# Substitutions in a minibinder against a Streptomyces GntR family regulator

The target was a GntR family transcriptional regulator from Streptomyces.

Target sequence: MAYRSSGAGYADVAGHFRARIEDGELAPGDALPSVQEIREQFGVSAKTVSRALGVLKTEGLVVARGALGTVVAEPQTVTSGVDRLPRLARTGRRYGHGEDSTGHRVLFRSAHDPKICRALDVEPGEEVVVRIRTFRQHGRPTSVGVSVYPPRTWSEVSELASEERMNGYFGTVYTERTGREVSAGKRVGYLRLASKDELDALEIRVPDVTPVTVFVTEVVFHDEDGPVAYWEDVYAPDAKIPLPNGE

Starting binder sequence: SFWEFLNGAIALSQTLMINDEAAADRAENDPDDDDGEERAARIRQTASENAQNFLRILNGIIEAYGDGDEEAYQAGVDELAAHFKKVIASQ

The two are predicted to dock like this:
Amino acid sequence: MAYRSSGAGYADVAGHFRARIEDGELAPGDALPSVQEIREQFGVSAKTVSRALGVLKTEGLVVARGALGTVVAEPQTVTSGVDRLPRLARTGRRYGHGEDSTGHRVLFRSAHDPKICRALDVEPGEEVVVRIRTFRQHGRPTSVGVSVYPPRTWSEVSELASEERMNGYFGTVYTERTGREVSAGKRVGYLRLASKDELDALEIRVPDVTPVTVFVTEVVFHDEDGPVAYWEDVYAPDAKIPLPNGE
Amino acid sequence: SFWEFLNGAIALSQTLMINDEAAADRAENDPDDDDGEERAARIRQTASENAQNFLRILNGIIEAYGDGDEEAYQAGVDELAAHFKKVIASQ
Repeated sequence: MAYRSSGAGYADVAGHFRARIEDGELAPGDALPSVQEIREQFGVSAKTVSRALGVLKTEGLVVARGALGTVVAEPQTVTSGVDRLPRLARTGRRYGHGEDSTGHRVLFRSAHDPKICRALDVEPGEEVVVRIRTFRQHGRPTSVGVSVYPPRTWSEVSELASEERMNGYFGTVYTERTGREVSAGKRVGYLRLASKDELDALEIRVPDVTPVTVFVTEVVFHDEDGPVAYWEDVYAPDAKIPLPNGE
Repeated sequence: SFWEFLNGAIALSQTLMINDEAAADRAENDPDDDDGEERAARIRQTASENAQNFLRILNGIIEAYGDGDEEAYQAGVDELAAHFKKVIASQ
């Protein structure tokens, strides 16, 4: 096709930088050479360079940073709630570049879901606190995070019942107030059909009766006496899906 | 990679479910089909069964992958391929 022939130069330029990013020679946050430097390196037009950078931007490998030019993007991997804990401990920040969350809600619910009741060792009808939010990468929904706390936990950490965002990991506050250490259990992953609320939160538009498959990971947190929290992450179908063992 | 495999399988299953709903809609709105609503209901029931079968097979593959069980993994992949072949042929 005529366009393949006329566009071959931009694919070569994009491929060169893609390989350097994948090899780690260009790390997240590193600037690419300027358009002029790339033009000189490859002997191509400014239009060809701009198209090559556009391809890399569409692939999520680079981002524009104003006066800094084009820089290597943070990896576009979907992060579970548990995967954010090391970042929070290391940097004091929960979110990476381009990541944020919206739709924060706090609900009191009578526990009636057999899975939740078994996971948290609560009787049906006991009141749990549910915290929900939608995580986003560069403005697009990637997952819904749900956390559920039994009375033994939210009674010690009353902030969990507040509409305000938590200012850190609940386990830290729980340990400070109870002297009990909190650990994450095994992460379990599986597929199921999305609920309507999840479709709305993930901004997935399908005909009303069309089922949509989502990937779910869940973790139960424990202290020495039993479960203290249940965390669930529900991933959009087009997200990279984290494996239970972090693969 | 396994991630590419998983996302591809989910995307294909989603496409097949969209196709089934389109067929059901056409059946229930066909003025020449006296049993159009009943046929649409059967199409939707089959689509639901296929979706559940897909979930069962792929969840088994995910488990086998996480356990490092290569034999179960390969068996699951083969079963998934057969599942898709059957569903595609029925459309």

All structures and binding changes described here were computed, and none was checked by measurement.

## 1. Trp3Arg

The first variant modeled Trp3Arg, in binder helix 1, and it appeared to enhance binding over the starting design. Tryptophan had rested against target Ile241 and Leu243 and hydrogen-bonded to the Glu247 backbone. Arginine kept the Leu243 contact and bonded to the Ile241 backbone instead. A flexible chain tipped with hydrogen-bond donors probably suited this target loop better than a rigid ring. This variant became the working design.

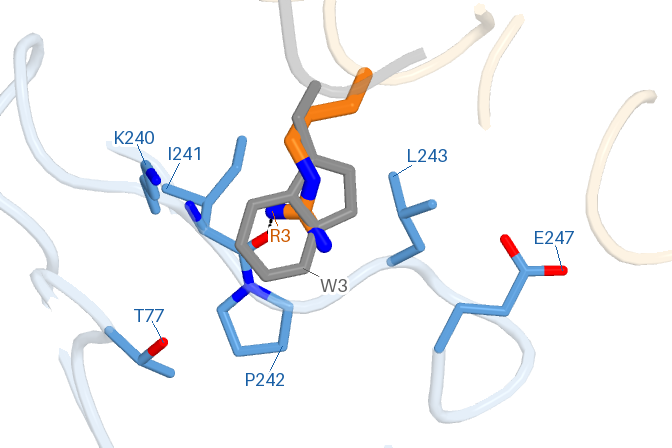
Trp3Arg, with the old side chain in gray, the new one in orange and target residues, including Ile241, Leu243 and Glu247, in blue. Only one of the repeated predictions is pictured each time, with dashes for its possible hydrogen bonds; only those that persist from model to model count as bonds in the text.

## 2. Glu21Arg

Grafting Glu21Arg onto the working design loosened its predicted grip. The helix 1 glutamate had only grazed the target loop from Pro207 to Thr210, whereas arginine lay against Pro207, Val209 and Thr210 and hydrogen-bonded to the Val209 backbone. The added contacts did not explain the loss, and Glu21 stayed.

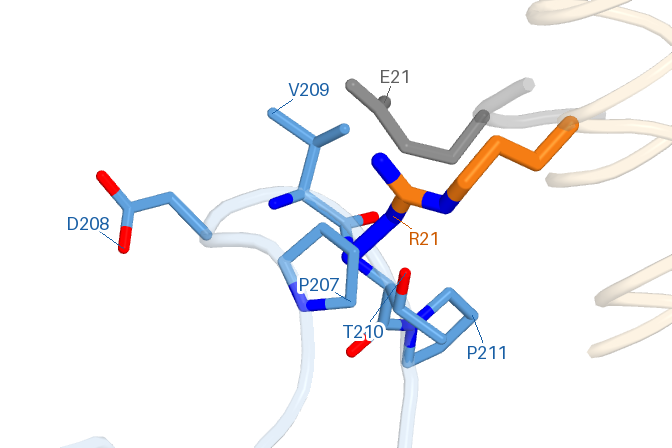
Glu21Arg beside the target loop from Pro207 to Pro211.

## 3. Leu6Met

With Leu6Met in helix 1, the complex was predicted to form less readily. The side chain traded target Ile241 for Phe215 and Leu243, while binder Arg3 picked up target Glu247. Branched leucine may have fitted this hydrophobic patch better than the more flexible methionine, and it was retained.

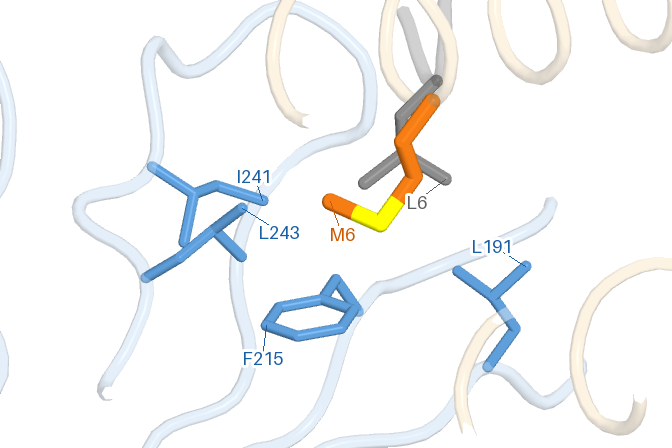
Leu6Met with target Leu191, Phe215, Ile241 and Leu243.

## 4. Asn59Ile and Tyr65His

Modeled together, Asn59Ile and Tyr65His in helix 2 appeared to impair binding severely. Binder Asn59 had touched target Tyr190 and Leu191 and hydrogen-bonded to the Leu191 backbone, while binder Tyr65 had bonded to target Glu247. The variant could not be placed reliably on the target. Losing either bond could have mattered, but the pair did not separate them, and both substitutions were dropped.

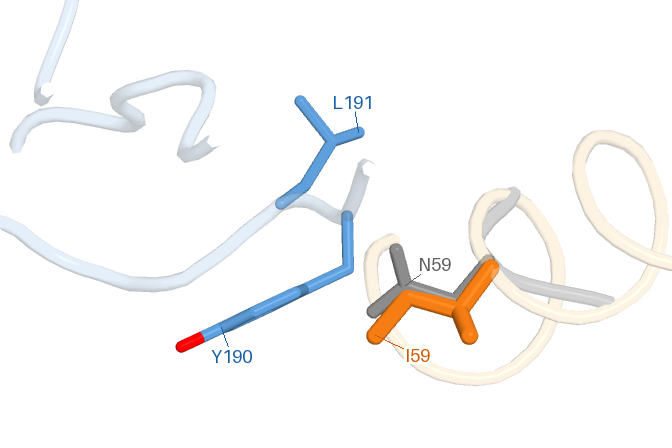
Asn59Ile near target Tyr190 and Leu191, with the variant laid onto the earlier design's pose.

## 5. Arg3Tyr and Leu55Phe

Adding Arg3Tyr and Leu55Phe greatly weakened the working design's predicted hold. Arg3 had bonded to the backbone of target Ile241, and Leu55, in helix 2, had nestled against target Leu191, Arg192 and Leu193. No dependable binding arrangement emerged. A lost arginine bond and a phenyl ring crowding the target strand were both plausible causes. Neither substitution was kept.

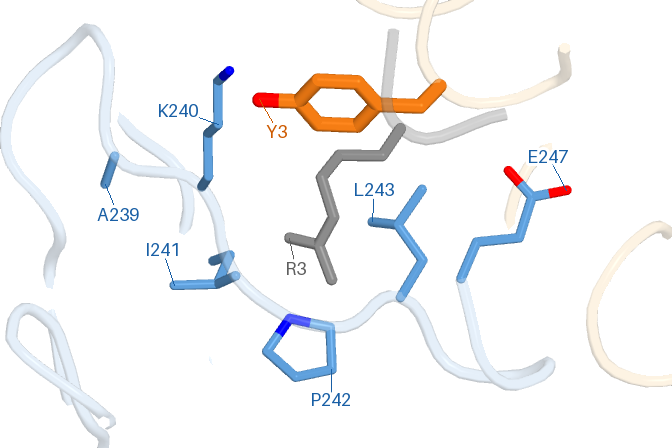
Arg3Tyr with target Ala239 through Leu243 and Glu247.

## 6. Leu58Met

When the binder underwent Leu58Met in helix 2, the complex was predicted to form far more readily. Both side chains contacted target Leu191, so the visible gains lay elsewhere. Binder Leu6 reached Leu191 too, and binder Arg3 settled against target Glu247 and bonded to its backbone. Unbranched methionine may have molded around Leu191 and let helix 1 seat better. The substitution joined the working design.

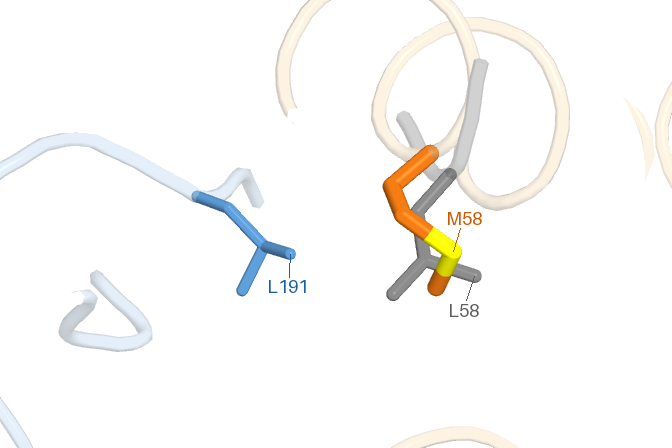
Leu58Met beside target Leu191.

## 7. Asn59Trp

Asn59Trp was modeled next, and it appeared to damage binding badly. The prediction gave no trustworthy placement for the binder. Asparagine's small amide had bonded to the backbone of target Leu191, and a bulky indole probably could not reproduce that geometry, despite having a donor of its own. Asn59 stayed.

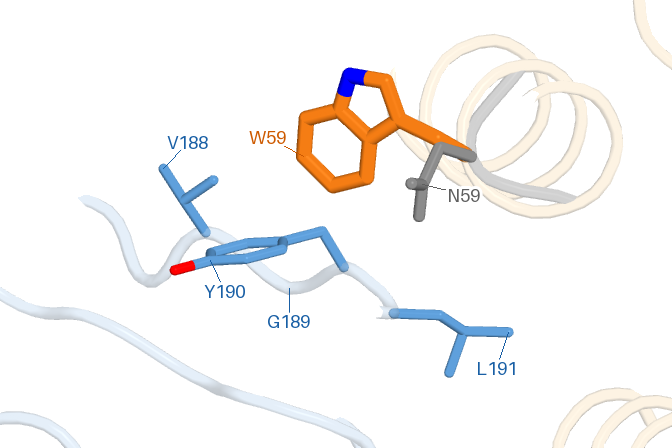
Asn59Trp near target Val188 through Leu191, with the variant laid onto the earlier design's pose.

## 8. Leu6Ile

Grafting Leu6Ile onto the working design left its predicted grip about the same. Leucine had touched target Leu191, Phe215 and Ile241, while isoleucine retained only Ile241. Similar size and hydrophobicity may have sufficed, although the contacts did not show why the narrower footprint was tolerated. The working design kept leucine.

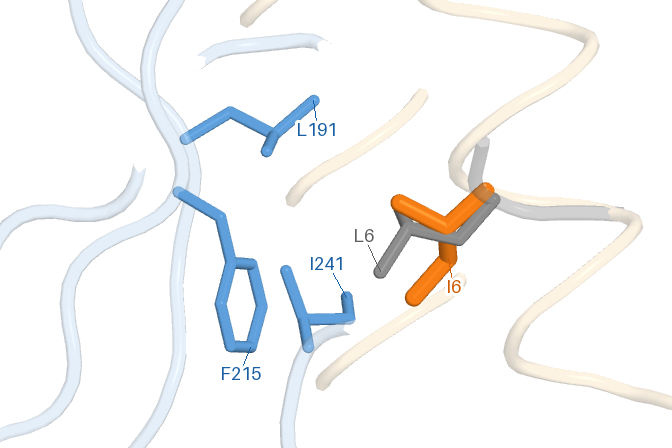
Leu6Ile with target Leu191, Phe215 and Ile241, with the old binder laid onto the new pose.

## 9. Tyr73Met

With Tyr73Met, the complex was expected to form about as readily as before. Neither residue at this helix 3 position made lasting contact with the target, which fitted the outcome. Binder Tyr65 lost its hydrogen bond to target Glu247, suggesting that this bond was dispensable. The substitution was not carried forward.

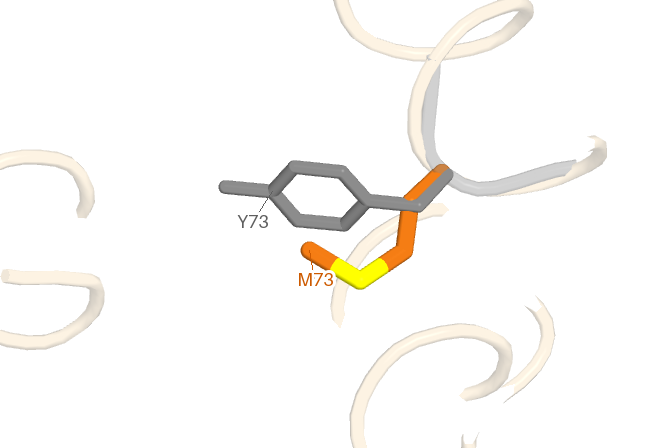
Tyr73Met, with the old binder laid onto the new pose and no target residue close enough to draw.

## 10. Asn59Ile

Modeled alone, Asn59Ile appeared to impair binding severely, and it was rejected. The binder again had no reliable placement. Isoleucine is close to asparagine in size, but its side chain cannot hydrogen-bond to the backbone of target Leu191. This substitution could therefore have accounted for variant 4 without any help from Tyr65His.

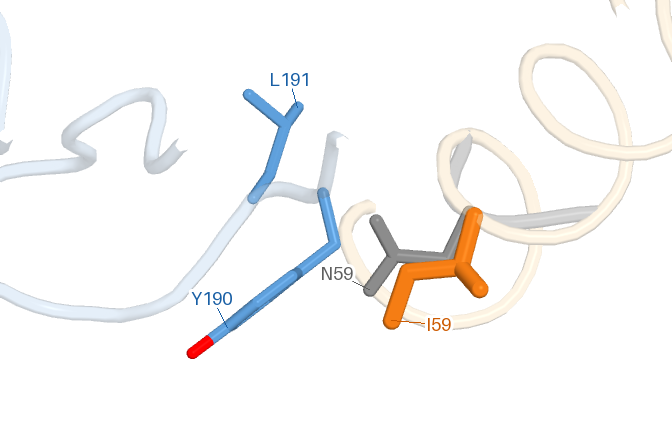
Asn59Ile beside target Tyr190 and Leu191, with the variant superimposed on the earlier design's pose.

## 11. Arg3Lys and Gly8Ala

Introducing Arg3Lys and Gly8Ala into helix 1 loosened the predicted grip. Arginine had lain against target Lys240, Leu243 and Glu247 and bonded to the Ile241 and Glu247 backbones, whereas lysine merely brushed Ile241. Binder Asn7 also lost its bond to the target Ala239 backbone, and binder Ile10 left target Pro237. Position 8 made no persistent contact either way. Positive charge alone seemed insufficient at position 3, though Gly8Ala could have contributed. Both were discarded.

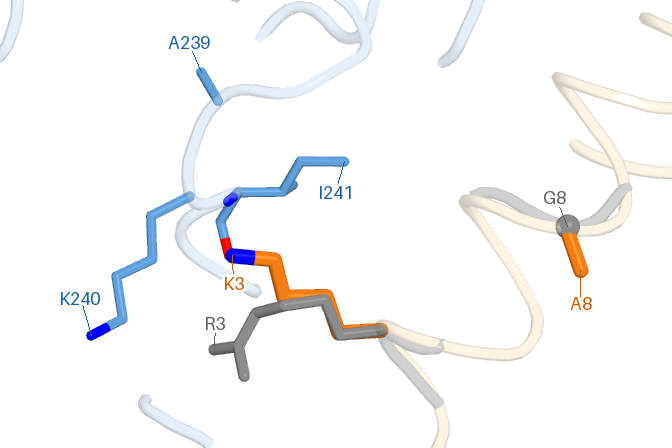
Arg3Lys and Gly8Ala with target Ala239, Lys240 and Ile241, with the old binder laid onto the new pose.

## 12. Arg3Tyr

When the binder underwent Arg3Tyr alone, the complex was predicted to form less readily. Tyrosine held none of arginine's contacts steadily, and the bonds from binder Asn7 to target Ala239 and from binder Tyr65 to target Glu247 disappeared. Arginine, whose backbone bonding apparently steadied this region, stayed. The larger loss in variant 5 hinted that Leu55Phe had also hurt, although the working design had since changed.

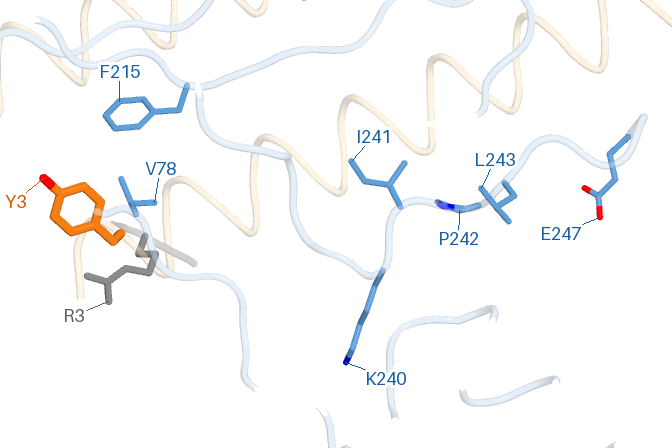
Arg3Tyr with target residues including Lys240, Ile241, Leu243 and Glu247.

## 13. Leu6Ile and Arg44Asn

This model combined Leu6Ile with Arg44Asn, and binding appeared to suffer greatly. Ile6 scarcely reached target Ile241 and lost Leu191 and Phe215, while position 44, in helix 2, gave up target Val209. Binder Arg3 and Asn7 also let go of target Glu247 and Ala239, respectively. Since Leu6Ile alone had been roughly neutral, the likely cause was Arg44Asn or the combination. Neither was adopted.

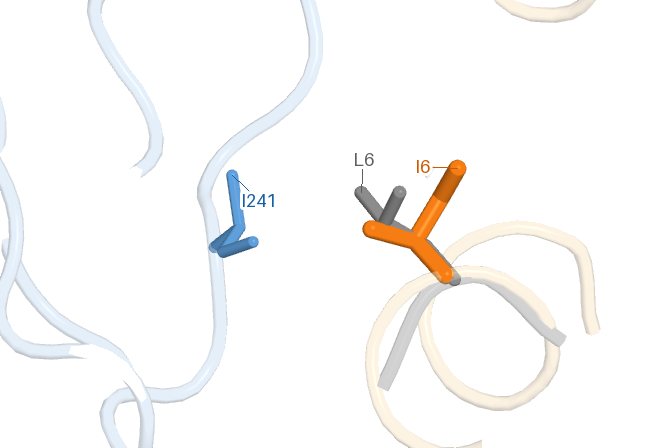
Leu6Ile beside target Ile241, with the old binder laid onto the new pose.

## 14. Asn59Val

Grafting Asn59Val onto the working design sharply loosened its predicted grip, so Asn59 remained. No convincing bound arrangement was found. Valine, isoleucine and tryptophan had now fared alike despite their different sizes, pointing to the amide's bond with the target Leu191 backbone as the missing feature.

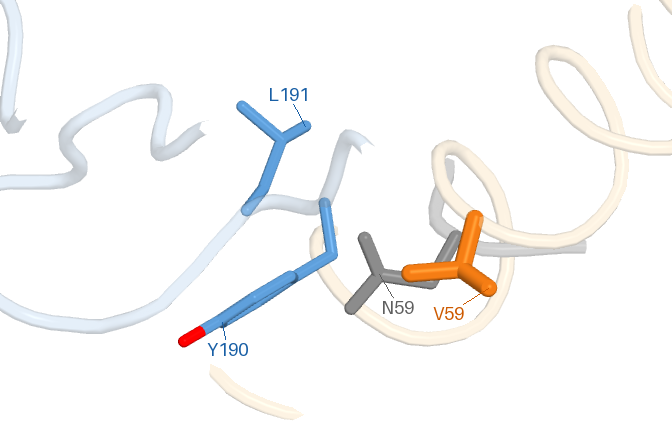
Asn59Val with target Tyr190 and Leu191.

## 15. Asn7Gln and Gln14Asn

With Asn7Gln and Gln14Asn in helix 1, the complex was predicted to form more readily. The longer Gln7 kept the bond to the target Ala239 backbone and added contact with Lys240 and Ile241. The shorter Asn14 gave up a backbone bond to target Pro211, kept the one to Thr213, and lay against Val212 and Thr213.

Binder Ile18, Ala51 and Phe54 gained contact with target Val206, Pro211 and Thr213, respectively, while binder Asn59 lost target Tyr190. Exchanging the amide lengths may have let both helices sit closer, though neither substitution could be credited alone. Both entered the working design.

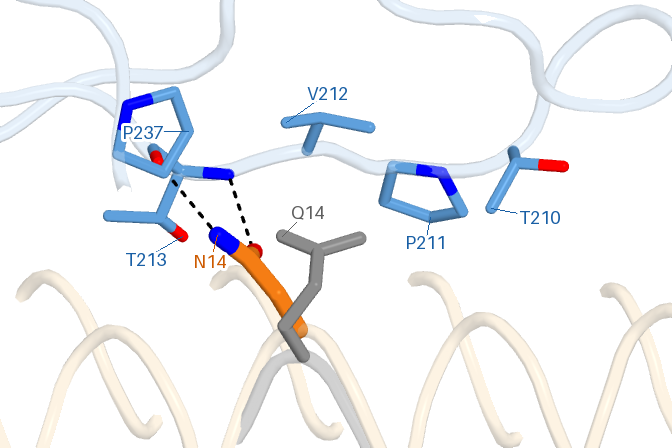
Gln14Asn with target Thr210 through Thr213 and Pro237.

## 16. Leu6Tyr

Leu6Tyr was modeled here, and it appeared to impair binding. Tyrosine touched target Leu191, Phe215 and Ile241, just as leucine had. Binder Gln7 lost contact with Ile241, while binder Glu21 gained target Val209. The larger, hydroxyl-bearing ring may have fitted the hydrophobic patch poorly and disturbed its neighbor. Leucine stayed.

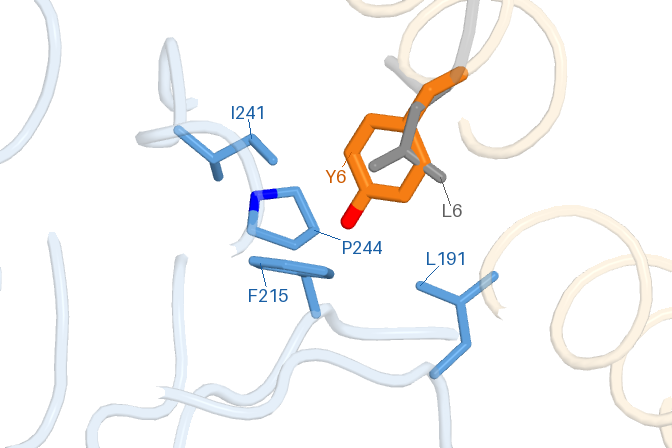
Leu6Tyr with target Leu191, Phe215, Ile241 and Pro244.

## The resulting design and the target's preferences

The best design overall was variant 15, carrying Trp3Arg, Asn7Gln, Gln14Asn and Leu58Met. It was predicted to bind far better than the start.

Final binder sequence: SFREFLQGAIALSNTLMINDEAAADRAENDPDDDDGEERAARIRQTASENAQNFLRIMNGIIEAYGDGDEEAYQAGVDELAAHFKKVIASQ

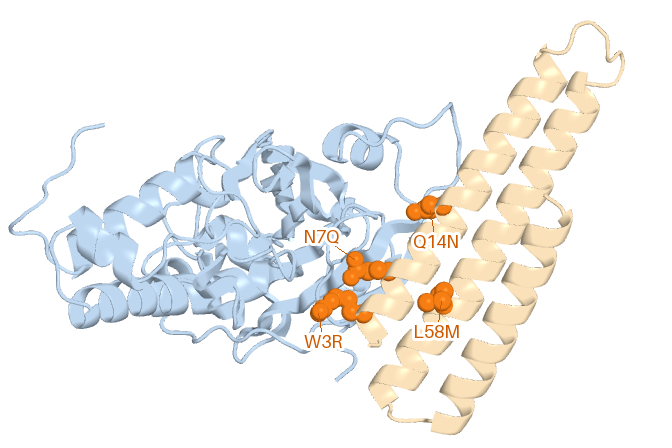
The final complex, with the target in pale blue, the binder in pale orange and side chains that differ from the start as orange spheres.

The predictions favored a hydrophobic surface around target Leu191, supplied by binder Leu6, Ile10, Phe54, Leu55, Met58 and Ile62. Flexible methionine did much better than leucine at position 58. Position 6 preferred a branched aliphatic side chain, either leucine or, as a lone substitution, isoleucine.

Around that surface, they favored side chains that hydrogen-bonded to the target backbone: binder Asn59 to Leu191, Arg3 to the Ile241 loop, Gln7 to Ala239 and Asn14 to Thr213. The Gln7 and Asn14 gain was seen only as a pair, and Arg3's bonds varied between models, with the final one showing only packing against target Ile241 and Leu243.

The predictions argued most strongly against replacing binder Asn59 with a hydrophobic residue. They also disfavored aromatics at position 3, methionine or tyrosine at 6, and arginine at 21. Arg3Lys, Arg44Asn and Leu55Phe remained suspect, though each was tested only alongside another substitution.